Biochemist: What surface does the binder cover on our target, a DUF1904 family protein from a Chloroflexota bacterium?

The target sequence is MLDWRVTATLSDMIFAEFYGPASLFADTRSTLAERIASVLHARPQDIVIRRVEAESDYPGTEIWVELSSEEQLARHGRDLARQITSAIQPQFEGDVWVLYRIVPLDRVFLNGEPRRRGAATLN

The starting design, a 64-residue minibinder, is QSKYDKLTPEQKALYDKMQAKRKKNFKILKDAFNNGIDAKDAEGAKEIDKFYDALWAFEDEYLR

This is the structural model for those sequences.
């Protein structure tokens, strides 16, 4: 049986993607992780941010954050978008987009096991 | 096998009551979001936060 620290760590991972310049990512990644963690009541070490190299015909920066529910989005989405934007804008003069994906916890698997079972009923 | 089915009758009743309150609280949060109001500024925001903390604690303890 896994102890509570290992289980809590594995169940708390939050994934994000950064589409923008490598130097901007290097300069902002730590601040982004801290702000995402603070807003979502997680630990910075549980925030996984990947820079995605992509050719784009638009010069803005995009950050995508995976959330676990519509409630999480409604509770935190506006504040999180502002916190992400304020971390980027001191070092970047282009547009900053923040977008969300909802990946319910019962659709998240680690090593073949679901991370968390959600509520069975939404009435 | 469903973890909900393994709850005691009292735990089922509590969880069902929490799910009904979740629906009401989500509407408040969604309406605030749609009107450009931060969740922390919504009516009853502190009680809504306490509610979600209790719901998630119950799920972690009994439905994980």
């Amino acid at each position: 049986m896994l102890d509570w620290r290992v289980t809590a760590t594995l169940s708390d991972m939050i994934f994000a993607e950064f589409y923008g310049p490598a130097s901007l990512f290097a300069d902002t990644r730590s601040t982004l992780a801290e702000r995402i963690a603070s807003v979502l009541h997680a630990r910075p070490q549980d925030i996984v941010i990947r820079r995605v190299e992509a050719e784009s015909d638009y010069p803005g920066t995009e950050i995508w954050v995976e959330l676990s529910s519509e409630e999480q989005l409604a509770r935190h989405g506006r504040d999180l978008a502002r916190q992400i934007t304020s971390a980027i804008q001191p070092q970047f003069e282009g547009d900053v987009w923040v977008l969300y994906r909802i990946v319910p916890l019962d659709r998240v698997f680690l090593n073949g096991e679901p991370r968390r079972r959600g509520a069975a009923t939404l009435n | 096998q469903s973890k909900y089915d393994k709850l005691t009758p009292e735990q089922k009743a509590l969880y069902d009551k929490m799910q009904a309150k979740r629906k009401k609280n989500f509407k408040i949060l969604k309406d605030a979001f749609n009107n450009g109001i931060d969740a922390k500024d919504a009516e009853g925001a502190k009680e809504i936060d306490k509610f979600y903390d209790a719901l998630w604690a119950f799920e972690d303890e009994y439905l994980r």

Structural biologist: A helical patch and nearby loops, rich in arginine. All structures and outcomes here are computed, with no experimental check. The starting design has no reliable placement on the target. Each trial changes the parent sequence, meaning the best binder so far.

Biochemist: Would K3R with F26Y be predicted to bind better or worse than the parent sequence?

Structural biologist: Neither; about the same, so the parent stays. Binder R3, in a loop, finds no lasting partner, while Y26, in the first helix, rests against target E70 and E71.

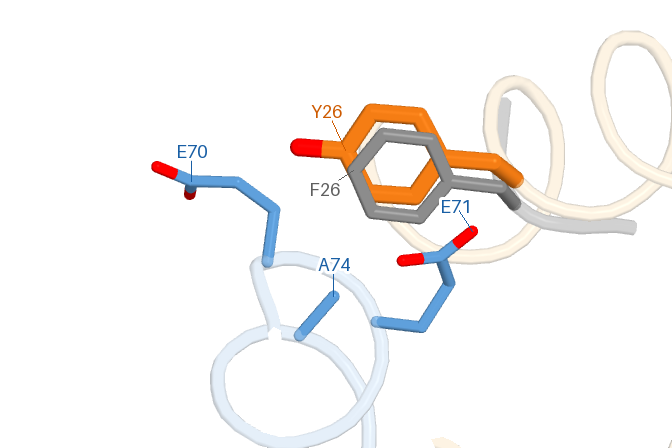
F26Y near target E70, E71 and A74, with the old side chain gray, the new orange and target residues blue. In every panel, a dashed line is a polar contact in that particular model; some don't hold up in repeat predictions, and the text doesn't count them.

Biochemist: Rank R22V with D38N against the parent.

Structural biologist: The parent is predicted to bind more strongly. The pair removes charges from the first helix and the following loop, but neither design docks convincingly, so contacts cannot explain it.

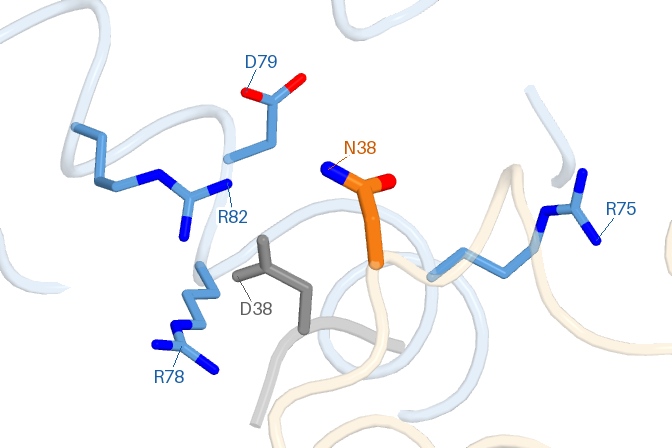
D38N near target R75, R78, D79 and R82.

Biochemist: Does F33W gain or lose affinity?

Structural biologist: It gains predicted affinity and becomes the parent. The binder now settles, with W33 in the first helix lying against target L73, G77 and R78 and making a backbone hydrogen bond to R78. The larger ring probably fills space beside the glycine, which has no side chain.

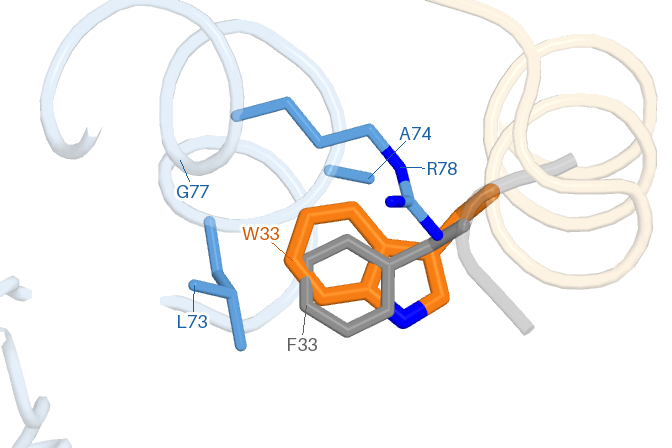
F33W near target L73, A74, G77 and R78.

Biochemist: Evaluate Y62R: better binder, worse, or equivalent?

Structural biologist: A much worse binder in the prediction, with no dependable pose. Binder Y62, in the second helix, has no persistent target contact, so the cause is unclear. Added positive charge may suit this arginine-rich surface poorly.

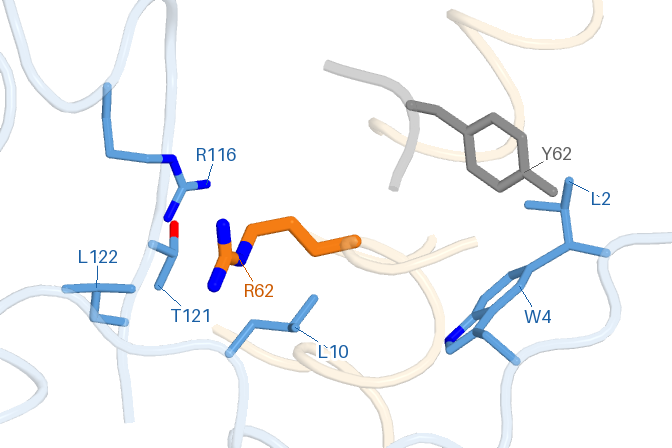
Y62R overlaid on the parent's pose, near target L10, R116 and L122.

Biochemist: Would L29I with G36A fare better or worse?

Structural biologist: Far worse, the model says, and the docking becomes uncertain. In the parent, first-helix L29 leans on target R75 and loop residue G36 grazes R78. Either a branched isoleucine or an added methyl could disturb that fit.

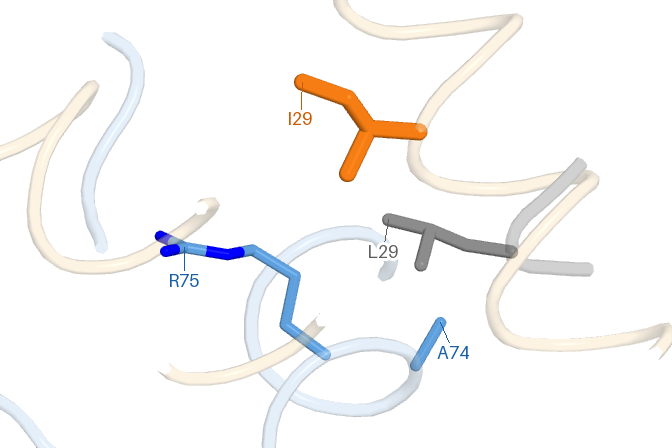
L29I overlaid on the parent's pose, near target A74 and R75.

Biochemist: How does A39Y with A54E rank?

Structural biologist: The parent's predicted binding is far stronger, and the variant has no clear placement. Binder A39 sits in the loop against target R75, where tyrosine may be too bulky. However, A54E, in the second helix and without a regular target partner, could also contribute.

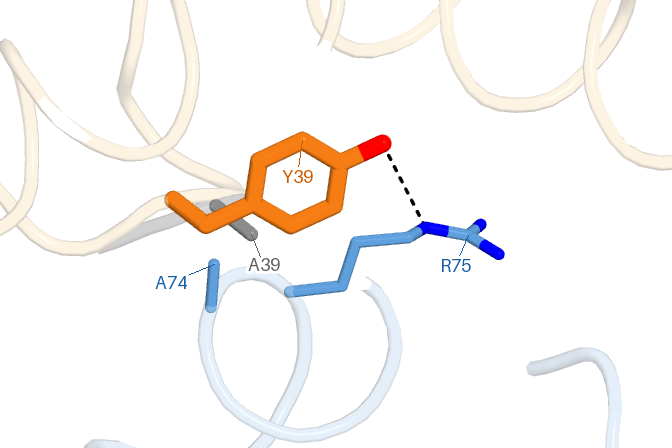
A39Y near target A74 and R75.

Biochemist: What do W56E and F58L do to affinity?

Structural biologist: Predicted affinity rises, and both carry forward. In the second helix, position 56 trades packing on target L122 for a salt bridge with R75, while 58 has no consistent contact either way. Binder E59 leaves target T121 to pair with R116, and binder L63 now packs against R116 too. Charge matching plausibly helps, though neither change is tested alone.

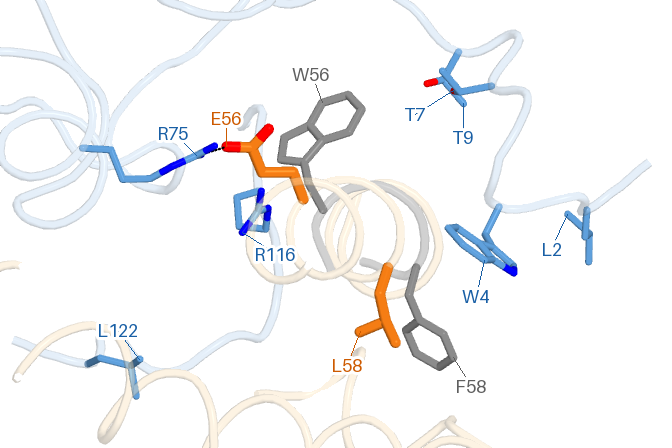
W56E and F58L with target residues including R75, R116 and L122.

Biochemist: How would you evaluate F26R?

Structural biologist: A worse binder, as modelled. F26 covers target E70 and E71; arginine keeps only E71, despite forming a salt bridge there. Binder L29 picks up E71, but D53 loses its bridge to target R75. A ring seems to serve here better than a complementary charge.

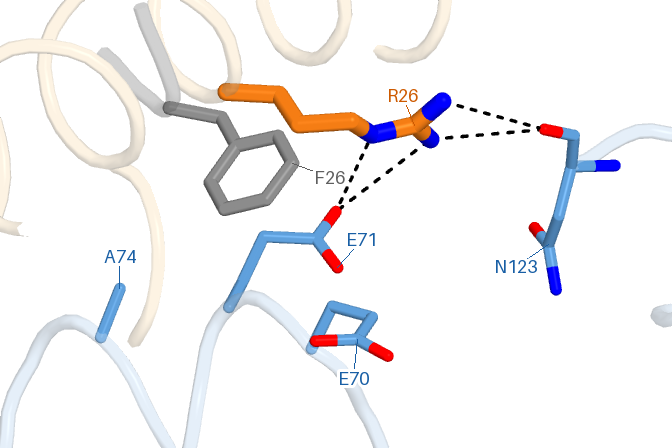
F26R near target E70, E71, A74 and N123.

Biochemist: Is A39T better or worse than the parent?

Structural biologist: Worse, by prediction. Threonine keeps alanine's packing on target R75 and adds a hydrogen bond to the backbone of A74. Those contacts don't explain the loss, though this loop position may simply prefer a small residue.

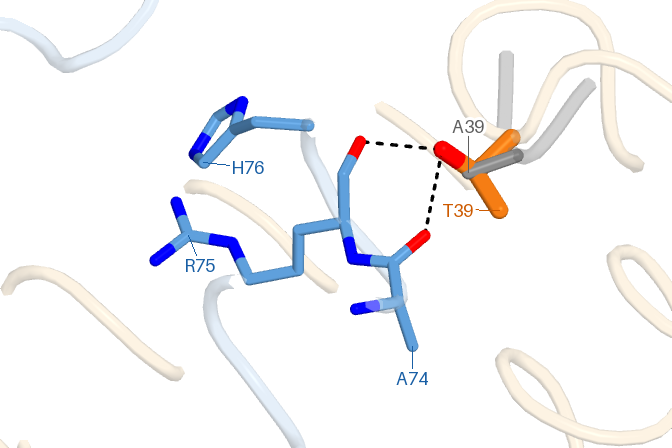
A39T near target A74, R75 and H76.

Biochemist: Rank K24P with D53N.

Structural biologist: The variant appears stronger in the model and becomes the parent. Position 24, in the first helix, has no stable target contact before or after. Position 53, in the second, exchanges its salt bridge with target R75 for a hydrogen bond, and binder R64 approaches the like-charged R116. None of that clearly explains the gain.

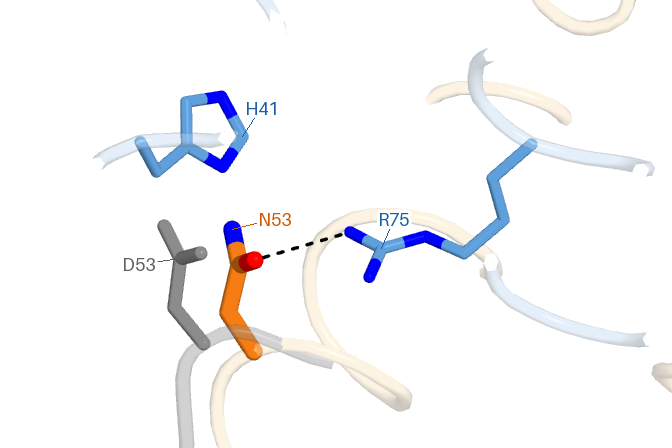
D53N near target H41 and R75.

Biochemist: Do R22I and L29D add affinity or cost it?

Structural biologist: They cost a great deal of predicted affinity, and no firm pose remains. Binder R22 bridges to target E71, which isoleucine cannot do, and aspartate replaces the leucine packed on R75 with a short, charged group. Either could be responsible.

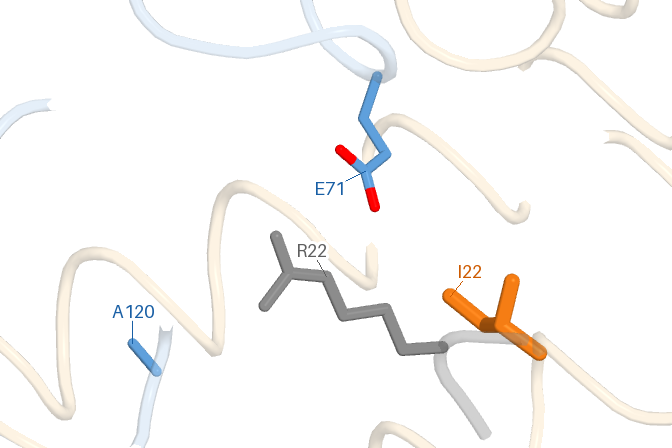
R22I overlaid on the parent's pose, near target E71 and A120.

Biochemist: What is the verdict on L63Q?

Structural biologist: A far worse predicted binder, no longer reliably docked. L63, ending the second helix, packs against target R116 and shares a backbone-to-backbone hydrogen bond with R117. Glutamine has the same backbone, so leucine's nonpolar side chain probably holds that segment in place.

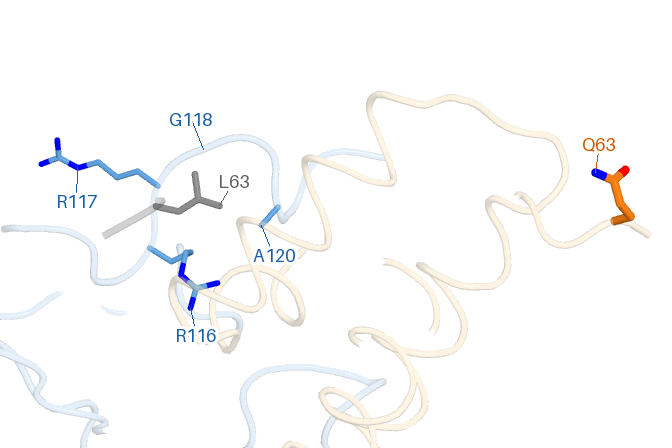
L63Q overlaid on the parent's pose, near target R116, R117, G118 and A120.

Biochemist: Would S2T do better or worse?

Structural biologist: Neither; the prediction is about level, so the parent stays. In the binder's opening loop, serine brushes target G118 and threonine rests on it more fully, apparently to little effect.

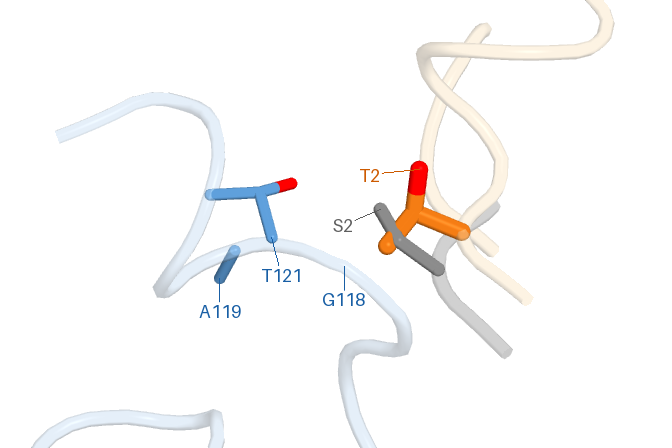
S2T near target G118, A119 and T121.

Biochemist: Where does L29Y with E59A rank?

Structural biologist: The parent is expected to bind far more strongly. Y29 still lies against target R75, but A59 gives up the salt bridge to R116 and only skims R116 and A120. Binder R22 gains a hydrogen bond to the backbone of target T121. The lost bridge or the bulkier ring could be the cause.

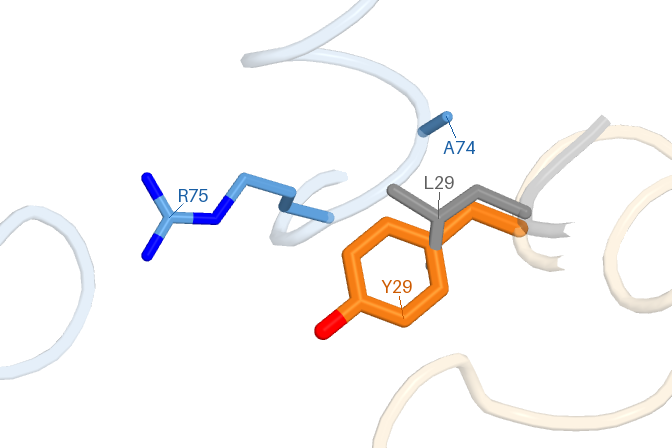
L29Y near target A74 and R75.

Biochemist: Does affinity rise or fall with E56W and E59S?

Structural biologist: It falls sharply in the prediction. The salt bridges to target R75 and R116 go, and the binder shifts. W56 spreads over target W4, R5, A119, L122 and N123, while S59 makes only glancing contacts. Binder L63 and R64 lose their links to target R117 and D12. The new packing apparently cannot compensate.

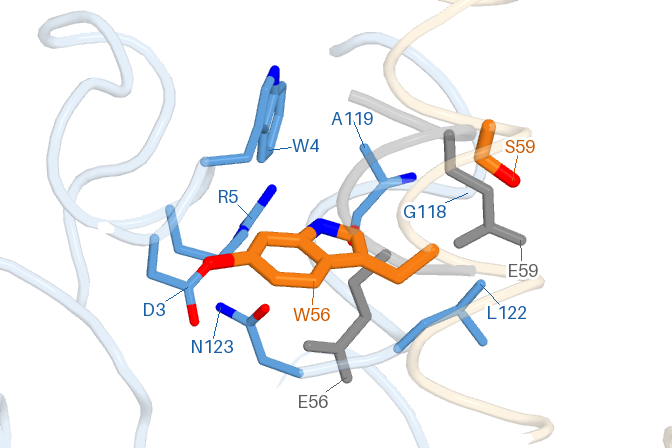
E56W and E59S near target W4, R5, A119, L122 and N123.

Biochemist: Evaluate G36Q with D49Q.

Structural biologist: A much worse binder, as computed, with no settled position. Binder D49, in the second helix, bridges to target R75, and glutamine removes that charge. G36 only brushes R78, but the loop may need its flexibility. The two effects cannot be separated.

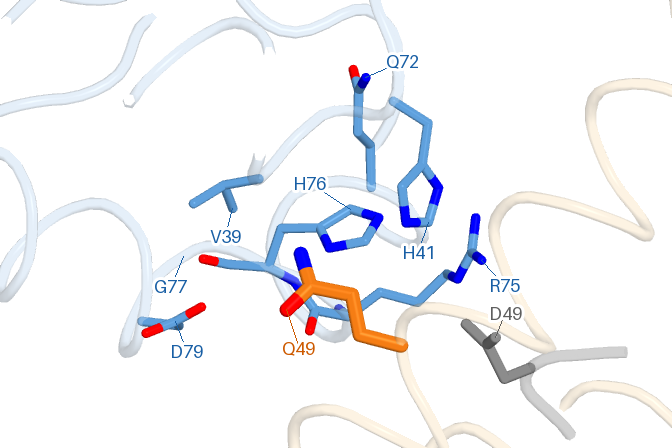
D49Q overlaid on the parent's pose, near target H41, Q72, R75 and H76.

Biochemist: Is R22M with D60E better or worse?

Structural biologist: Far worse in the prediction, and the placement is uncertain. Methionine cannot keep R22's bridge to target E71. Binder D60, in the second helix, pairs with target R116 close to the like-charged D12, so a longer acid might also fit poorly.

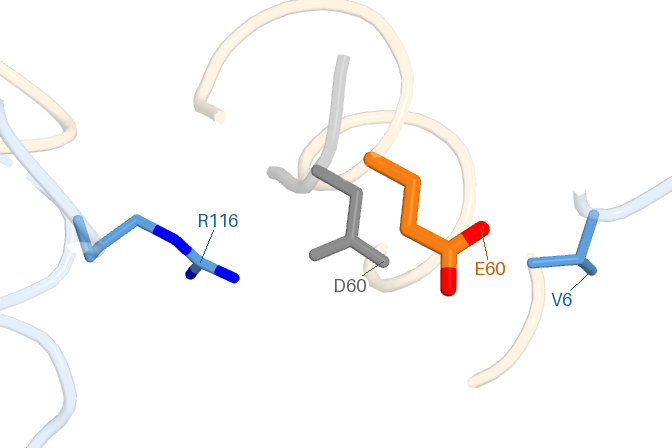
D60E overlaid on the parent's pose, near target V6 and R116.

Biochemist: Rank F26Y with E43P.

Structural biologist: The variant is predicted to bind more strongly and becomes the parent. Y26 keeps target E70 and E71 and extends to A74 and L122, while loop position 43 still has no regular partner. Binder L29 leaves target R75, and E59 loses its bridge to R116. Broader ring packing may help, but F26Y with K3R made little difference earlier, so the proline or the intervening changes may matter.

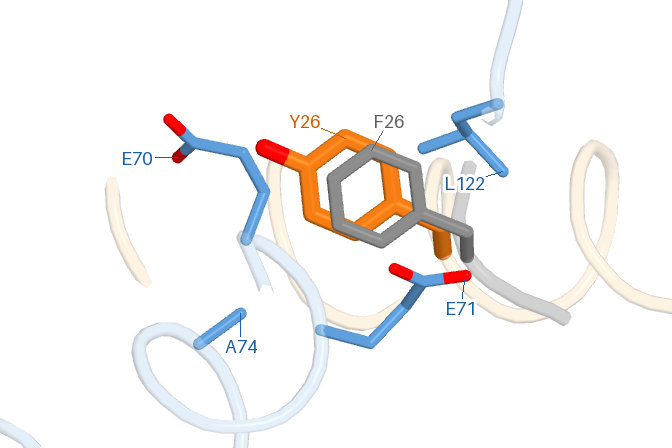
F26Y near target E70, E71, A74 and L122.

Biochemist: Do E59V and R64M gain or lose affinity?

Structural biologist: They lose predicted affinity. V59 drops a backbone hydrogen bond to target R116, and terminal M64 merely grazes R117, where arginine bridged to D12. The binder shifts: Y52 gains a hydrogen bond to target E71, but K3, R22 and Y26 lose contacts with the target's terminal loop. Relieving repulsion from target R115 and R116 seems not to repay those losses.

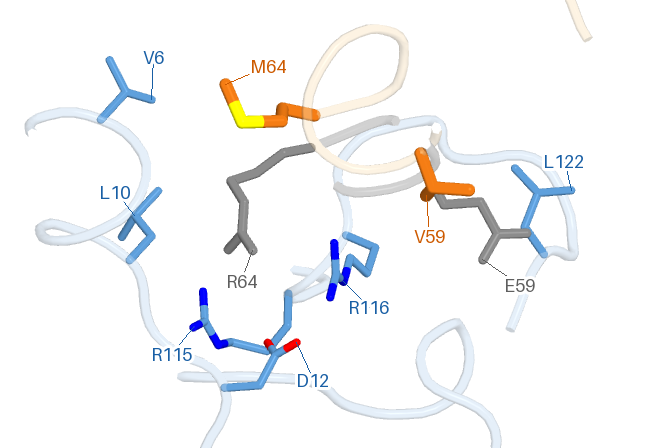
E59V and R64M near target D12, R115, R116 and L122.

Biochemist: Which design is best overall?

Structural biologist: The one carrying K24P, F26Y, F33W, E43P, D53N, W56E and F58L. It has a confidently modelled interface and is predicted to bind far better than the start.

Its sequence is QSKYDKLTPEQKALYDKMQAKRKPNYKILKDAWNNGIDAKDAPGAKEIDKFYNALEALEDEYLR

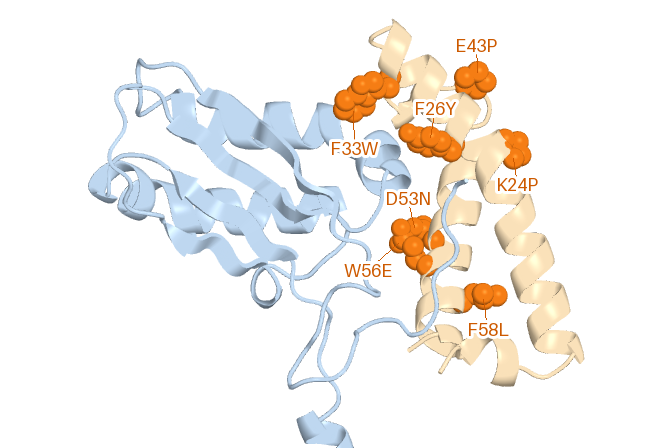
The final complex, with the target pale blue, the binder pale orange and changed side chains as orange spheres.

Biochemist: What does this target want from a binder?

Structural biologist: The predictions favor rings on the target's helical patch: tryptophan at binder 33 against L73, A74, G77 and R78, and an aromatic at 26 over E70 and E71. Target R75 is surrounded by binder D49, E56, N53, Y52 and a small A39, while binder D38 pairs with target R82. Binder D60 and a nonpolar L63 hold target R116 and R117, and arginines at 22 and 64 meet target E71 and D12.

Single changes argue against arginine at 26 or 62, threonine at 39 and glutamine at 63. Paired changes suggest, less firmly, keeping binder R22, L29, G36 and E59, and not giving up the salt bridges for extra packing elsewhere.